# A nanobody interface with a TyrR-like helix-turn-helix protein

The starting design is a nanobody that rests all three complementarity-determining regions (CDRs) against the helices and adjoining loops of a TyrR-like helix-turn-helix domain-containing protein from Halomonas.

Target sequence: MPSGSPAPLVAPLAPEENLKQYLERLECEALQALCHTLPSTYAIAKRLGISQSSVVRRLQRYGIKVTK

Starting nanobody: EVQLLESGGGLVQAGDSLRLSCAASGRTSRIFAMGWFRQAPGKEREFVAAIALRNDNTYYADSVKGRFTISRDNAKNTVYLQMNSLKPEDTAIYYCAANLSPVVALYYKAEEYKYWGQGTQVTVSS

Here is the predicted structure of the unmutated complex.
Amino acid sequence: MPSGSPAPLVAPLAPEENLKQYLERLECEALQALCHTLPSTYAIAKRLGISQSSVVRRLQRYGIKVTK
Amino acid sequence: EVQLLESGGGLVQAGDSLRLSCAASGRTSRIFAMGWFRQAPGKEREFVAAIALRNDNTYYADSVKGRFTISRDNAKNTVYLQMNSLKPEDTAIYYCAANLSPVVALYYKAEEYKYWGQGTQVTVSS
């Protein structure tokens, strides 16, 4: 049933993406997922190991709205 | 590979309204934003409006705010530009474009859009 191949740790690079676009997509998707599951930018900051102000800047960069 | 097809252009009088459509097909799953740009003869292509497909946030050039509205349908494969109170200076070829970046600042920059339609002419006579 399961293959011997492990699941990818990150989403695959799409044929149309350059490296910059690929990394931006991954960061955006990670931040969106954490906003769905964690209650605050402080919790997100702890989870990611970065400052809360850095989380806020990255959310603004990607236009992600957080109600808390 | 993404294909973009604009429609809805034409000749209208100053003060009239016009609605442009852009249908996207192909590998659309990586598109983060759809935008409209325009180019008048002898001028550089300029940003008009963009919509972020993830959350429907909209962005406008100052010259069109309050007159133009970008939107999309529930299927999320078609984007519209409703152009109200048209002026002769709105005369241009209007291009639909697709952006693969999630970075909002890049939605304003034509050089950051990977896929482009062939354009539709809008002519506003006085």
């Amino acid at each position: 049933m399961p293959s011997g191949s492990p699941a990818p740790l990150v989403a695959p690079l799409a044929p149309e993406e350059n490296l910059k676009q690929y990394l931006e997509r991954l960061e955006c998707e990670a931040l969106q997922a954490l906003c769905h599951t964690l209650p605050s930018t402080y919790a997100i900051a702890k989870r990611l190991g970065i400052s809360q102000s850095s989380v806020v800047r990255r959310l603004q960069r990607y236009g992600i709205k957080v109600t808390k | 590979e993404v294909q973009l097809l604009e429609s809805g252009g034409g000749l209208v009088q100053a003060g009239d309204s016009l609605r442009l459509s852009c249908a996207a097909s192909g590998r659309t799953s990586r598109i983060f934003a759809m935008g409209w740009f325009r180019q008048a003869p002898g001028k550089e292509r300029e940003f008009v409006a963009a919509i972020a497909l993830r959350n429907d946030n909209t962005y406008y050039a100052d010259s069109v705010k309050g007159r133009f509205t970008i939107s999309r349908d529930n299927a999320k494969n078609t984007v519209y530009l409703q152009m109200n109170s048209l002026k002769p200076e709105d005369t241009a070829i209007y291009y639909c474009a697709a952006n693969l970046s999630p970075v909002v600042a890049l939605y304003y920059k034509a050089e950051e859009y990977k896929y482009w339609g062939q354009g539709t002419q809008v002519t506003v006579s006085s």

Numbering runs sequentially along each chain, without an antibody scheme. The structures are computed rather than measured, as is every verdict on whether a change helps, harms or maintains binding.

In the binder's CDR3, S101 hydrogen-bonds to target E24, while P102, V103 and V104 cover a patch formed by target E24, C28, R61 and Y62. CDR2 reaches target Q32, G63 and K65. CDR1 lies against target R25 and the loop from A14 to E16.

## CDR2 and the middle of CDR3

The CDR2 change N55->Q ranks higher than the start and becomes the parent sequence, on which designs are built until one outranks it. Asparagine hydrogen-bonds to the backbone of target G63, whereas glutamine rests against G63 and bonds to target Q32. Its extra methylene plausibly brings the amide within reach of this new partner.

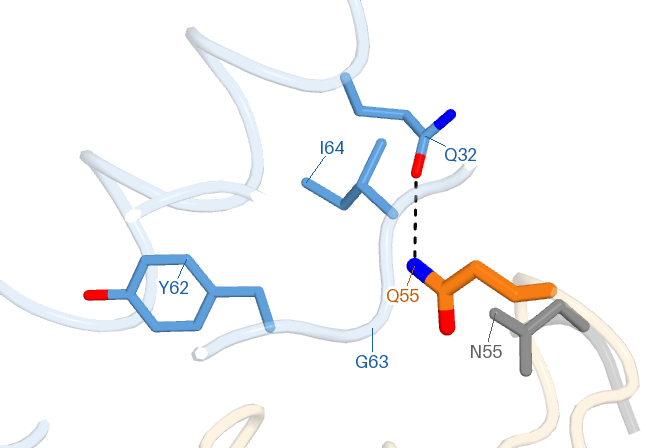
N55->Q, with the old side chain in gray, the new one in orange, and target Q32, Y62, G63 and I64 in blue. In every panel, a dashed line is a polar contact in that particular model; some don't hold up in repeat predictions, and the text doesn't count them.

With R30->S/P102->I/V103->T, spanning CDR1 and CDR3, the design ranks far worse. In the parent sequence, R30 touches target A14 and bonds to the P15 backbone, while P102 and V103 both lie against target E24 and Y62. The variant cannot be placed reliably, and no single change can be blamed.

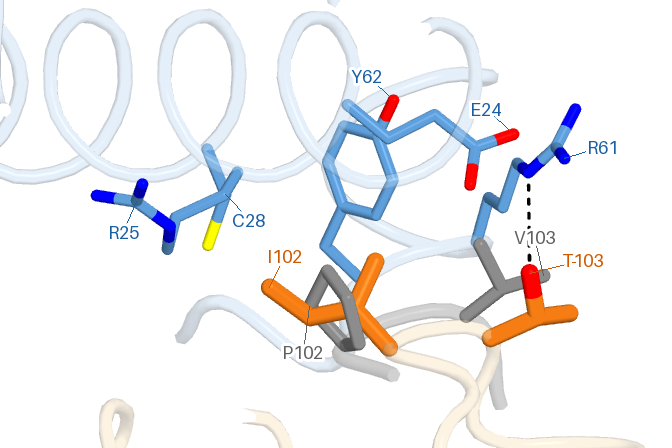
P102->I/V103->T near target E24, C28, R61 and Y62.

V104->K, in CDR3, comes out behind in the prediction. The main-chain hydrogen bond to target R61 survives, but lysine leaves target Y62 to touch Q60 and bond to its backbone. A compact hydrophobic group against the aromatic ring appears to be worth more.

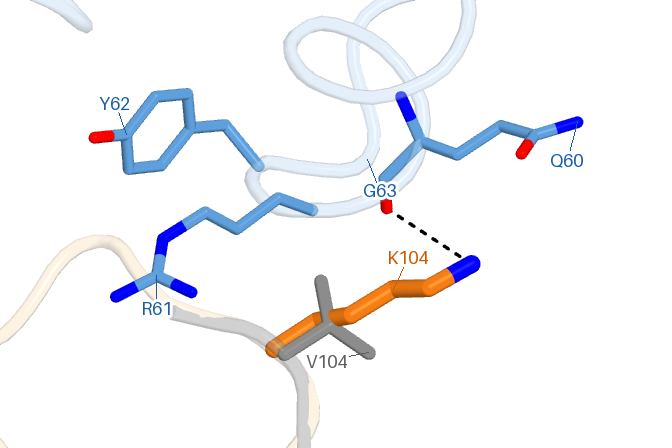
V104->K beside target Q60, R61 and Y62.

The opposite charge, V104->E, also ranks lower. Again the backbone bond to target R61 remains and the packing on Y62 disappears, while binder Q55 trades its bond to target Q32 for one to the Y62 backbone. Since both charges fall behind, lost packing is the likelier common cause.

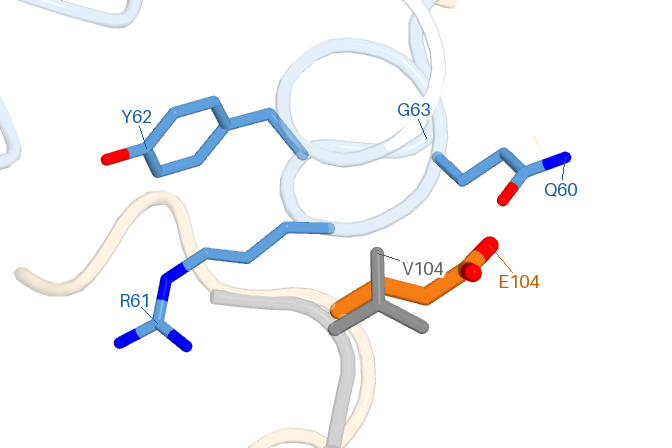
V104->E beside target Q60, R61 and Y62.

F32->R/P102->K/V103->T is far less likely to bind, by the model, and has no dependable pose. In the parent sequence, F32 of CDR1 leans on target R25, and P102 meets target E24, C28 and Y62. Long cationic side chains may fit poorly so near R25, though their effects cannot be separated from the threonine's.

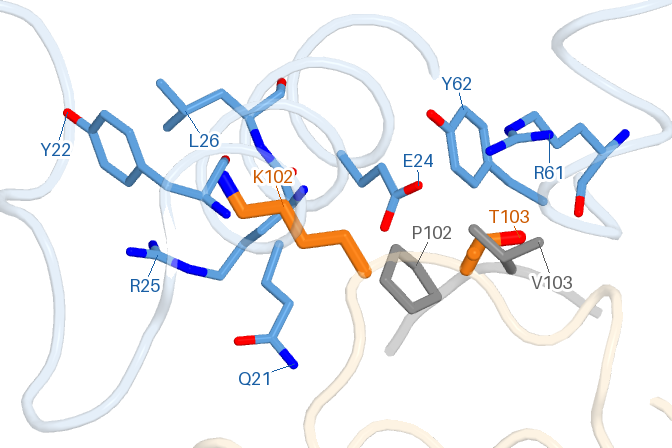
P102->K/V103->T, overlaid on the parent's pose, near target E24, R25 and Y62.

## CDR1 and the target's N-terminal loop

The modelled interface deteriorates with R27->L/R30->M/K114->Y. In CDR1, leucine loses R27's glancing contact with target P15, and methionine keeps target A14 but not the bond to the P15 backbone. In CDR3, tyrosine merely rests on target E16, where lysine forms a salt bridge. Together, these losses suggest that this target loop favors polar partners.

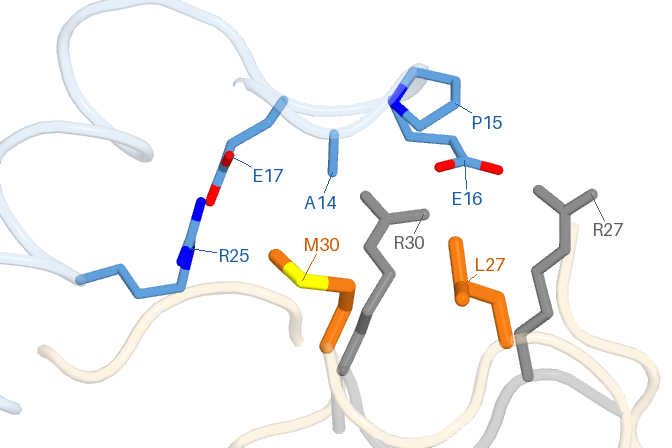
R27->L/R30->M beside target A14, P15 and E16.

R30->L alone ranks about level, so the parent sequence stays. Leucine gives up the bond to target P15 but lies against A14, E16, E17 and R25, and binder R27 gains a salt bridge to target E16. The gains and the loss seem to cancel.

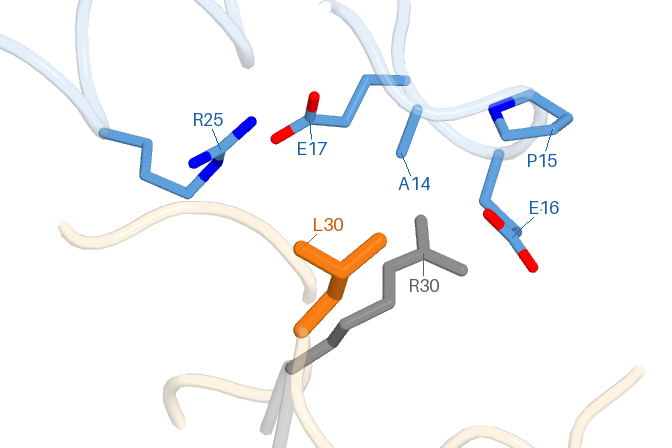
R30->L among target A14, E16, E17 and R25.

## Around target Y62 and G63

Y59->S/P102->I/V104->I falls far behind in the prediction. In the parent sequence, Y59 of CDR2 only grazes target G63, whereas both CDR3 residues press on target Y62. No trustworthy pose emerges. Losing proline's constraint on the loop could contribute, but this design does not isolate it.

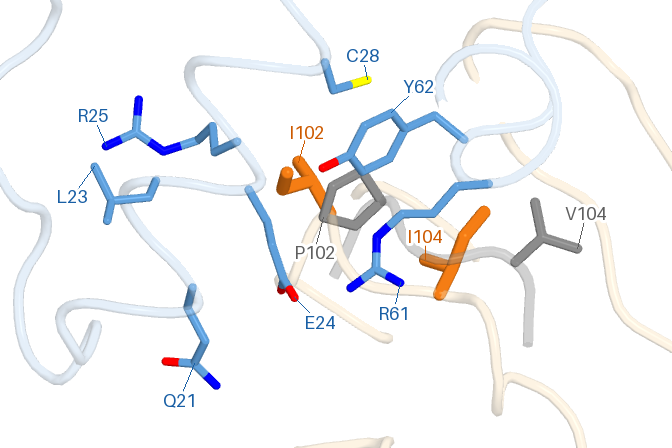
P102->I/V104->I, overlaid on the parent's pose, near target E24, C28, R61 and Y62.

F32->D/V103->D/K114->H ranks far lower, and its placement is uncertain. It replaces the ring against target R25, the valine against target E24, R61 and Y62, and the lysine paired with target E16. Although arginines lie nearby, the aspartates remove hydrophobic surface, and the one at 103 may be repelled by E24.

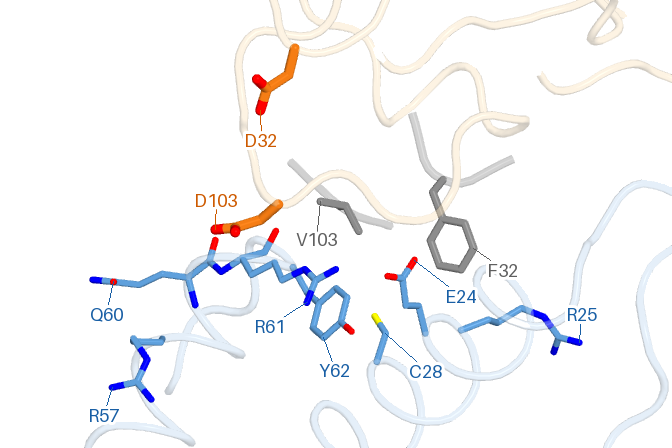
F32->D/V103->D near target E24, R25, R61 and Y62.

By the model, Q55->S/N57->W/V104->I is much less likely to bind. The parent's two CDR2 amides supply hydrogen bonds, Q55 to target Q32 and N57 to target G63 and K65. Serine may be too short and tryptophan too bulky to replace them, and isoleucine may crowd target Y62, but there is no reliable pose to confirm this.

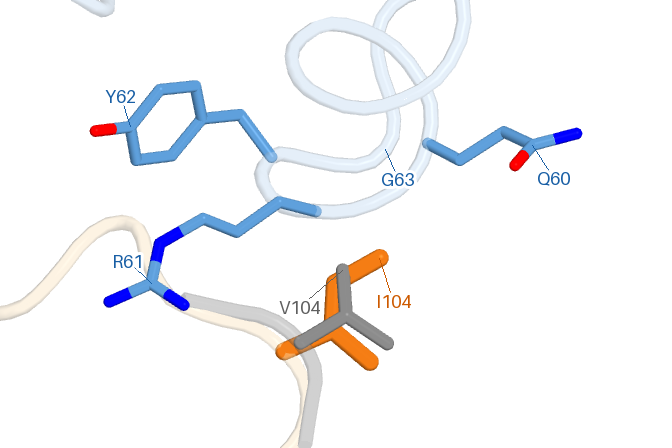
V104->I beside target R61, Y62 and G63.

## CDR1 and the flank of CDR3

F32->Q/A105->E/L106->K comes out ahead in the prediction and becomes the parent sequence. Binder Q32 rests on target R25 as phenylalanine does, and position 105 still has no lasting contact. Unlike leucine, K106 reaches the target, forming a salt bridge with E24 despite the like charge of nearby target K20. Binder R30 also gains contacts with target P12 and E17, while Q55 loses its earlier ones. The salt bridge is a plausible contributor, but the gain belongs to the changes jointly.

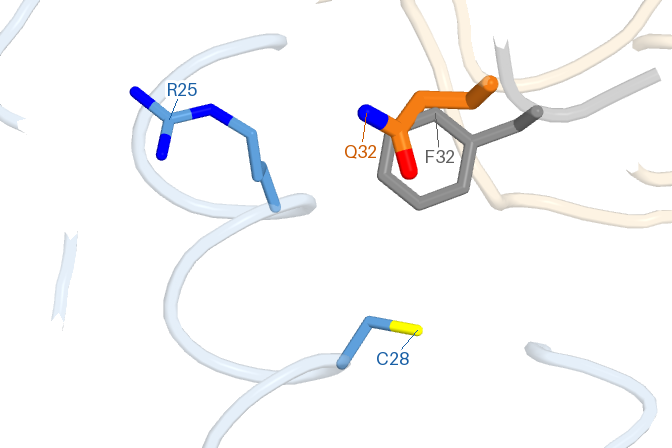
F32->Q beside target R25 and C28.

On this new background, R27->L ranks worse. The CDR1 arginine forms a salt bridge with target E16, whereas leucine finds no stable partner, and binder R30 and L100 both slip off target E17. The charge pair probably helps hold this edge of the interface together.

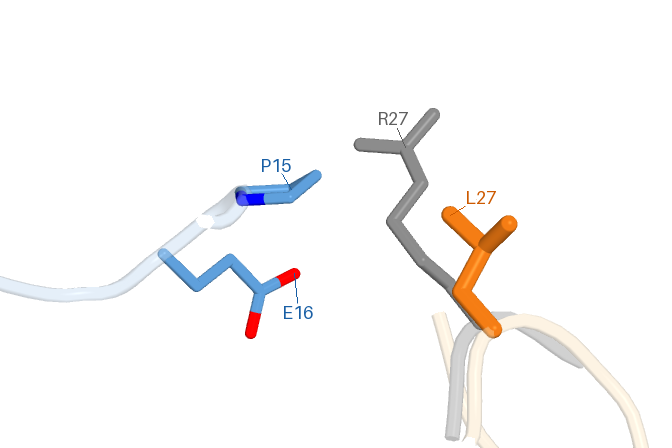
R27->L near target P15 and E16.

The modelled interface improves with Y107->F, which is carried into the parent sequence. The change removes a hydroxyl from CDR3, but neither ring touches the target consistently, so the contacts do not explain the gain.

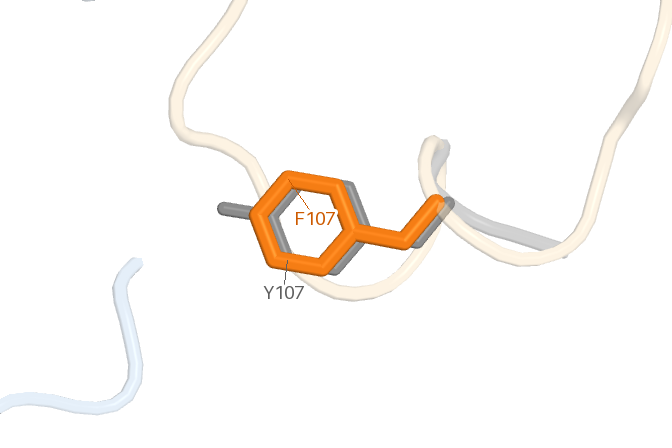
Y107->F, with no target residue close enough to be drawn.

## Around target E24 and R25

V103->T, now made alone, ranks lower than the parent sequence. Valine packs against target E24, R61 and Y62; threonine keeps R61 and hydrogen-bonds to E24, but loses Y62. The two side chains are similar in size, which suggests that this CDR3 position needs nonpolar surface more than another hydrogen bond.

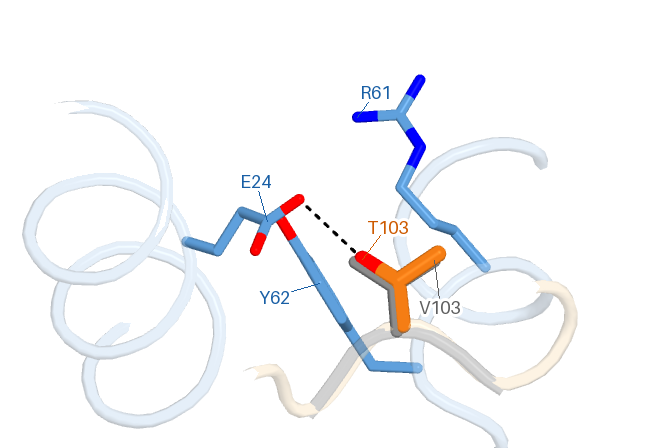
V103->T among target E24, R61 and Y62.

Q32->F/R54->Y/V104->T, with a change in each CDR, ranks far worse. The restored phenylalanine still meets target R25. Tyrosine forfeits R54's salt bridge to target E29, lying instead against target C28 and Q32 and bonding to the Y62 backbone. Threonine keeps valine's contacts and adds a bond to the backbone of target R61. Elsewhere, binder R30 loses target P12 and E17, and P102 loses target R25. The missing charge pair may matter, but the cause is not isolated.

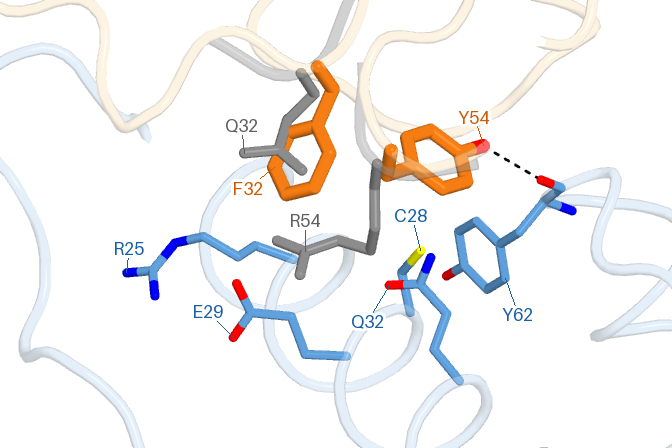
Q32->F/R54->Y near target R25, C28, E29, Q32 and Y62.

K106->N, in CDR3, is less likely to bind, by the model. The shorter, neutral asparagine only brushes target E24, and the salt bridge is gone. Attraction to E24 therefore seems to outweigh any repulsion between lysine and target K20.

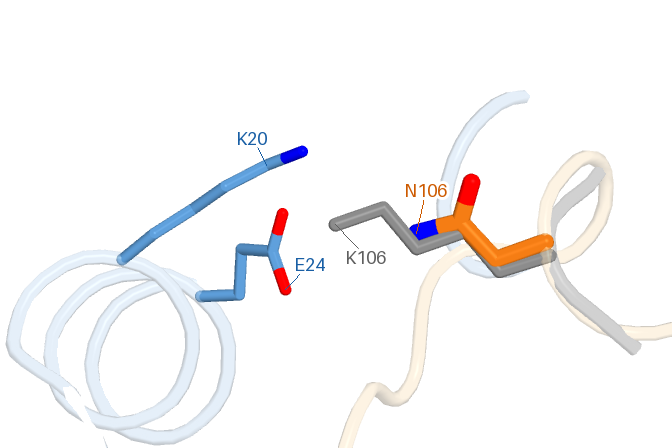
K106->N beside target K20 and E24.

R30->L, repeated in the current parent sequence, leaves the ranking essentially unchanged and is not kept. Here the CDR1 arginine touches target A11, A14, E17 and R25, bonds to the P12 backbone and forms a salt bridge with E17. Leucine touches only target A14 and E16. Relief of the repulsion from R25, with a new backbone hydrogen bond from binder E1 to target E16, may offset the losses.

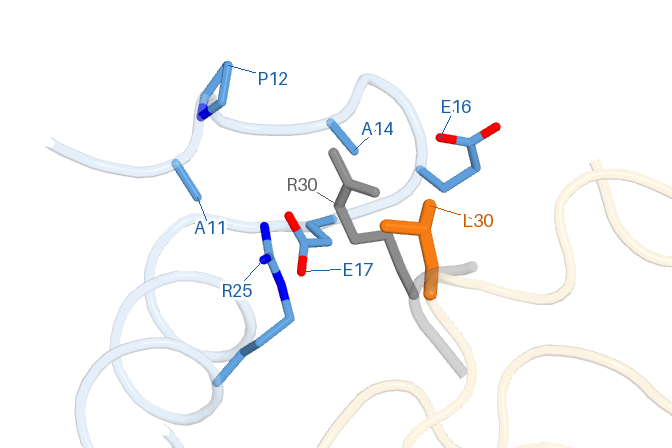
R30->L near target A11, P12, A14, E16, E17 and R25.

## The interface as a whole

The best design carries F32->Q/N55->Q/A105->E/L106->K/Y107->F. It ranks far better than the start, and its interface is predicted with confidence.

Final nanobody: EVQLLESGGGLVQAGDSLRLSCAASGRTSRIQAMGWFRQAPGKEREFVAAIALRQDNTYYADSVKGRFTISRDNAKNTVYLQMNSLKPEDTAIYYCAANLSPVVEKFYKAEEYKYWGQGTQVTVSS

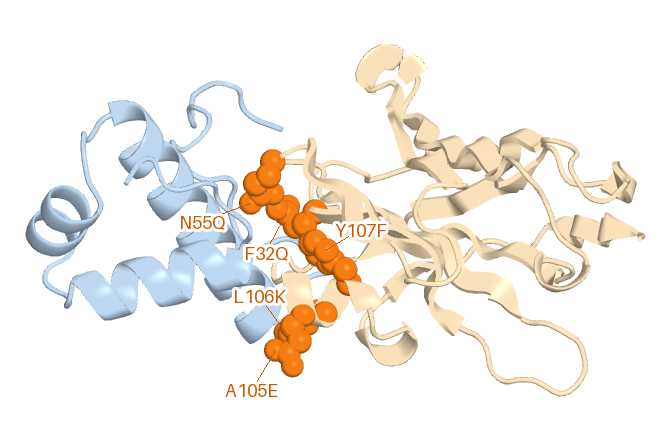
The final complex, with the target in pale blue, the binder in pale orange and side chains that differ from the start as orange spheres.

The predictions favor a compact, nonpolar CDR3 center, with binder P102, V103 and V104 against target Y62 and the V104 backbone bonded to target R61. Around it they favor basic side chains facing the target's glutamates: binder R27 with E16 and K106 with E24, each supported by a single change, and less certainly R54 with E29. In CDR2, glutamine is preferred to asparagine at 55, beside an N57 that bonds to the backbone of target G63. Binder position 30 accepts arginine or leucine, and phenylalanine is preferred to tyrosine at 107 without steady contact.

The changes to avoid, by the model, are threonine at binder position 103, either charge at 104, and loss of the positive charge at 27 or 106. P102 is also best retained, since every design replacing it ranks far lower, although always in company with other changes.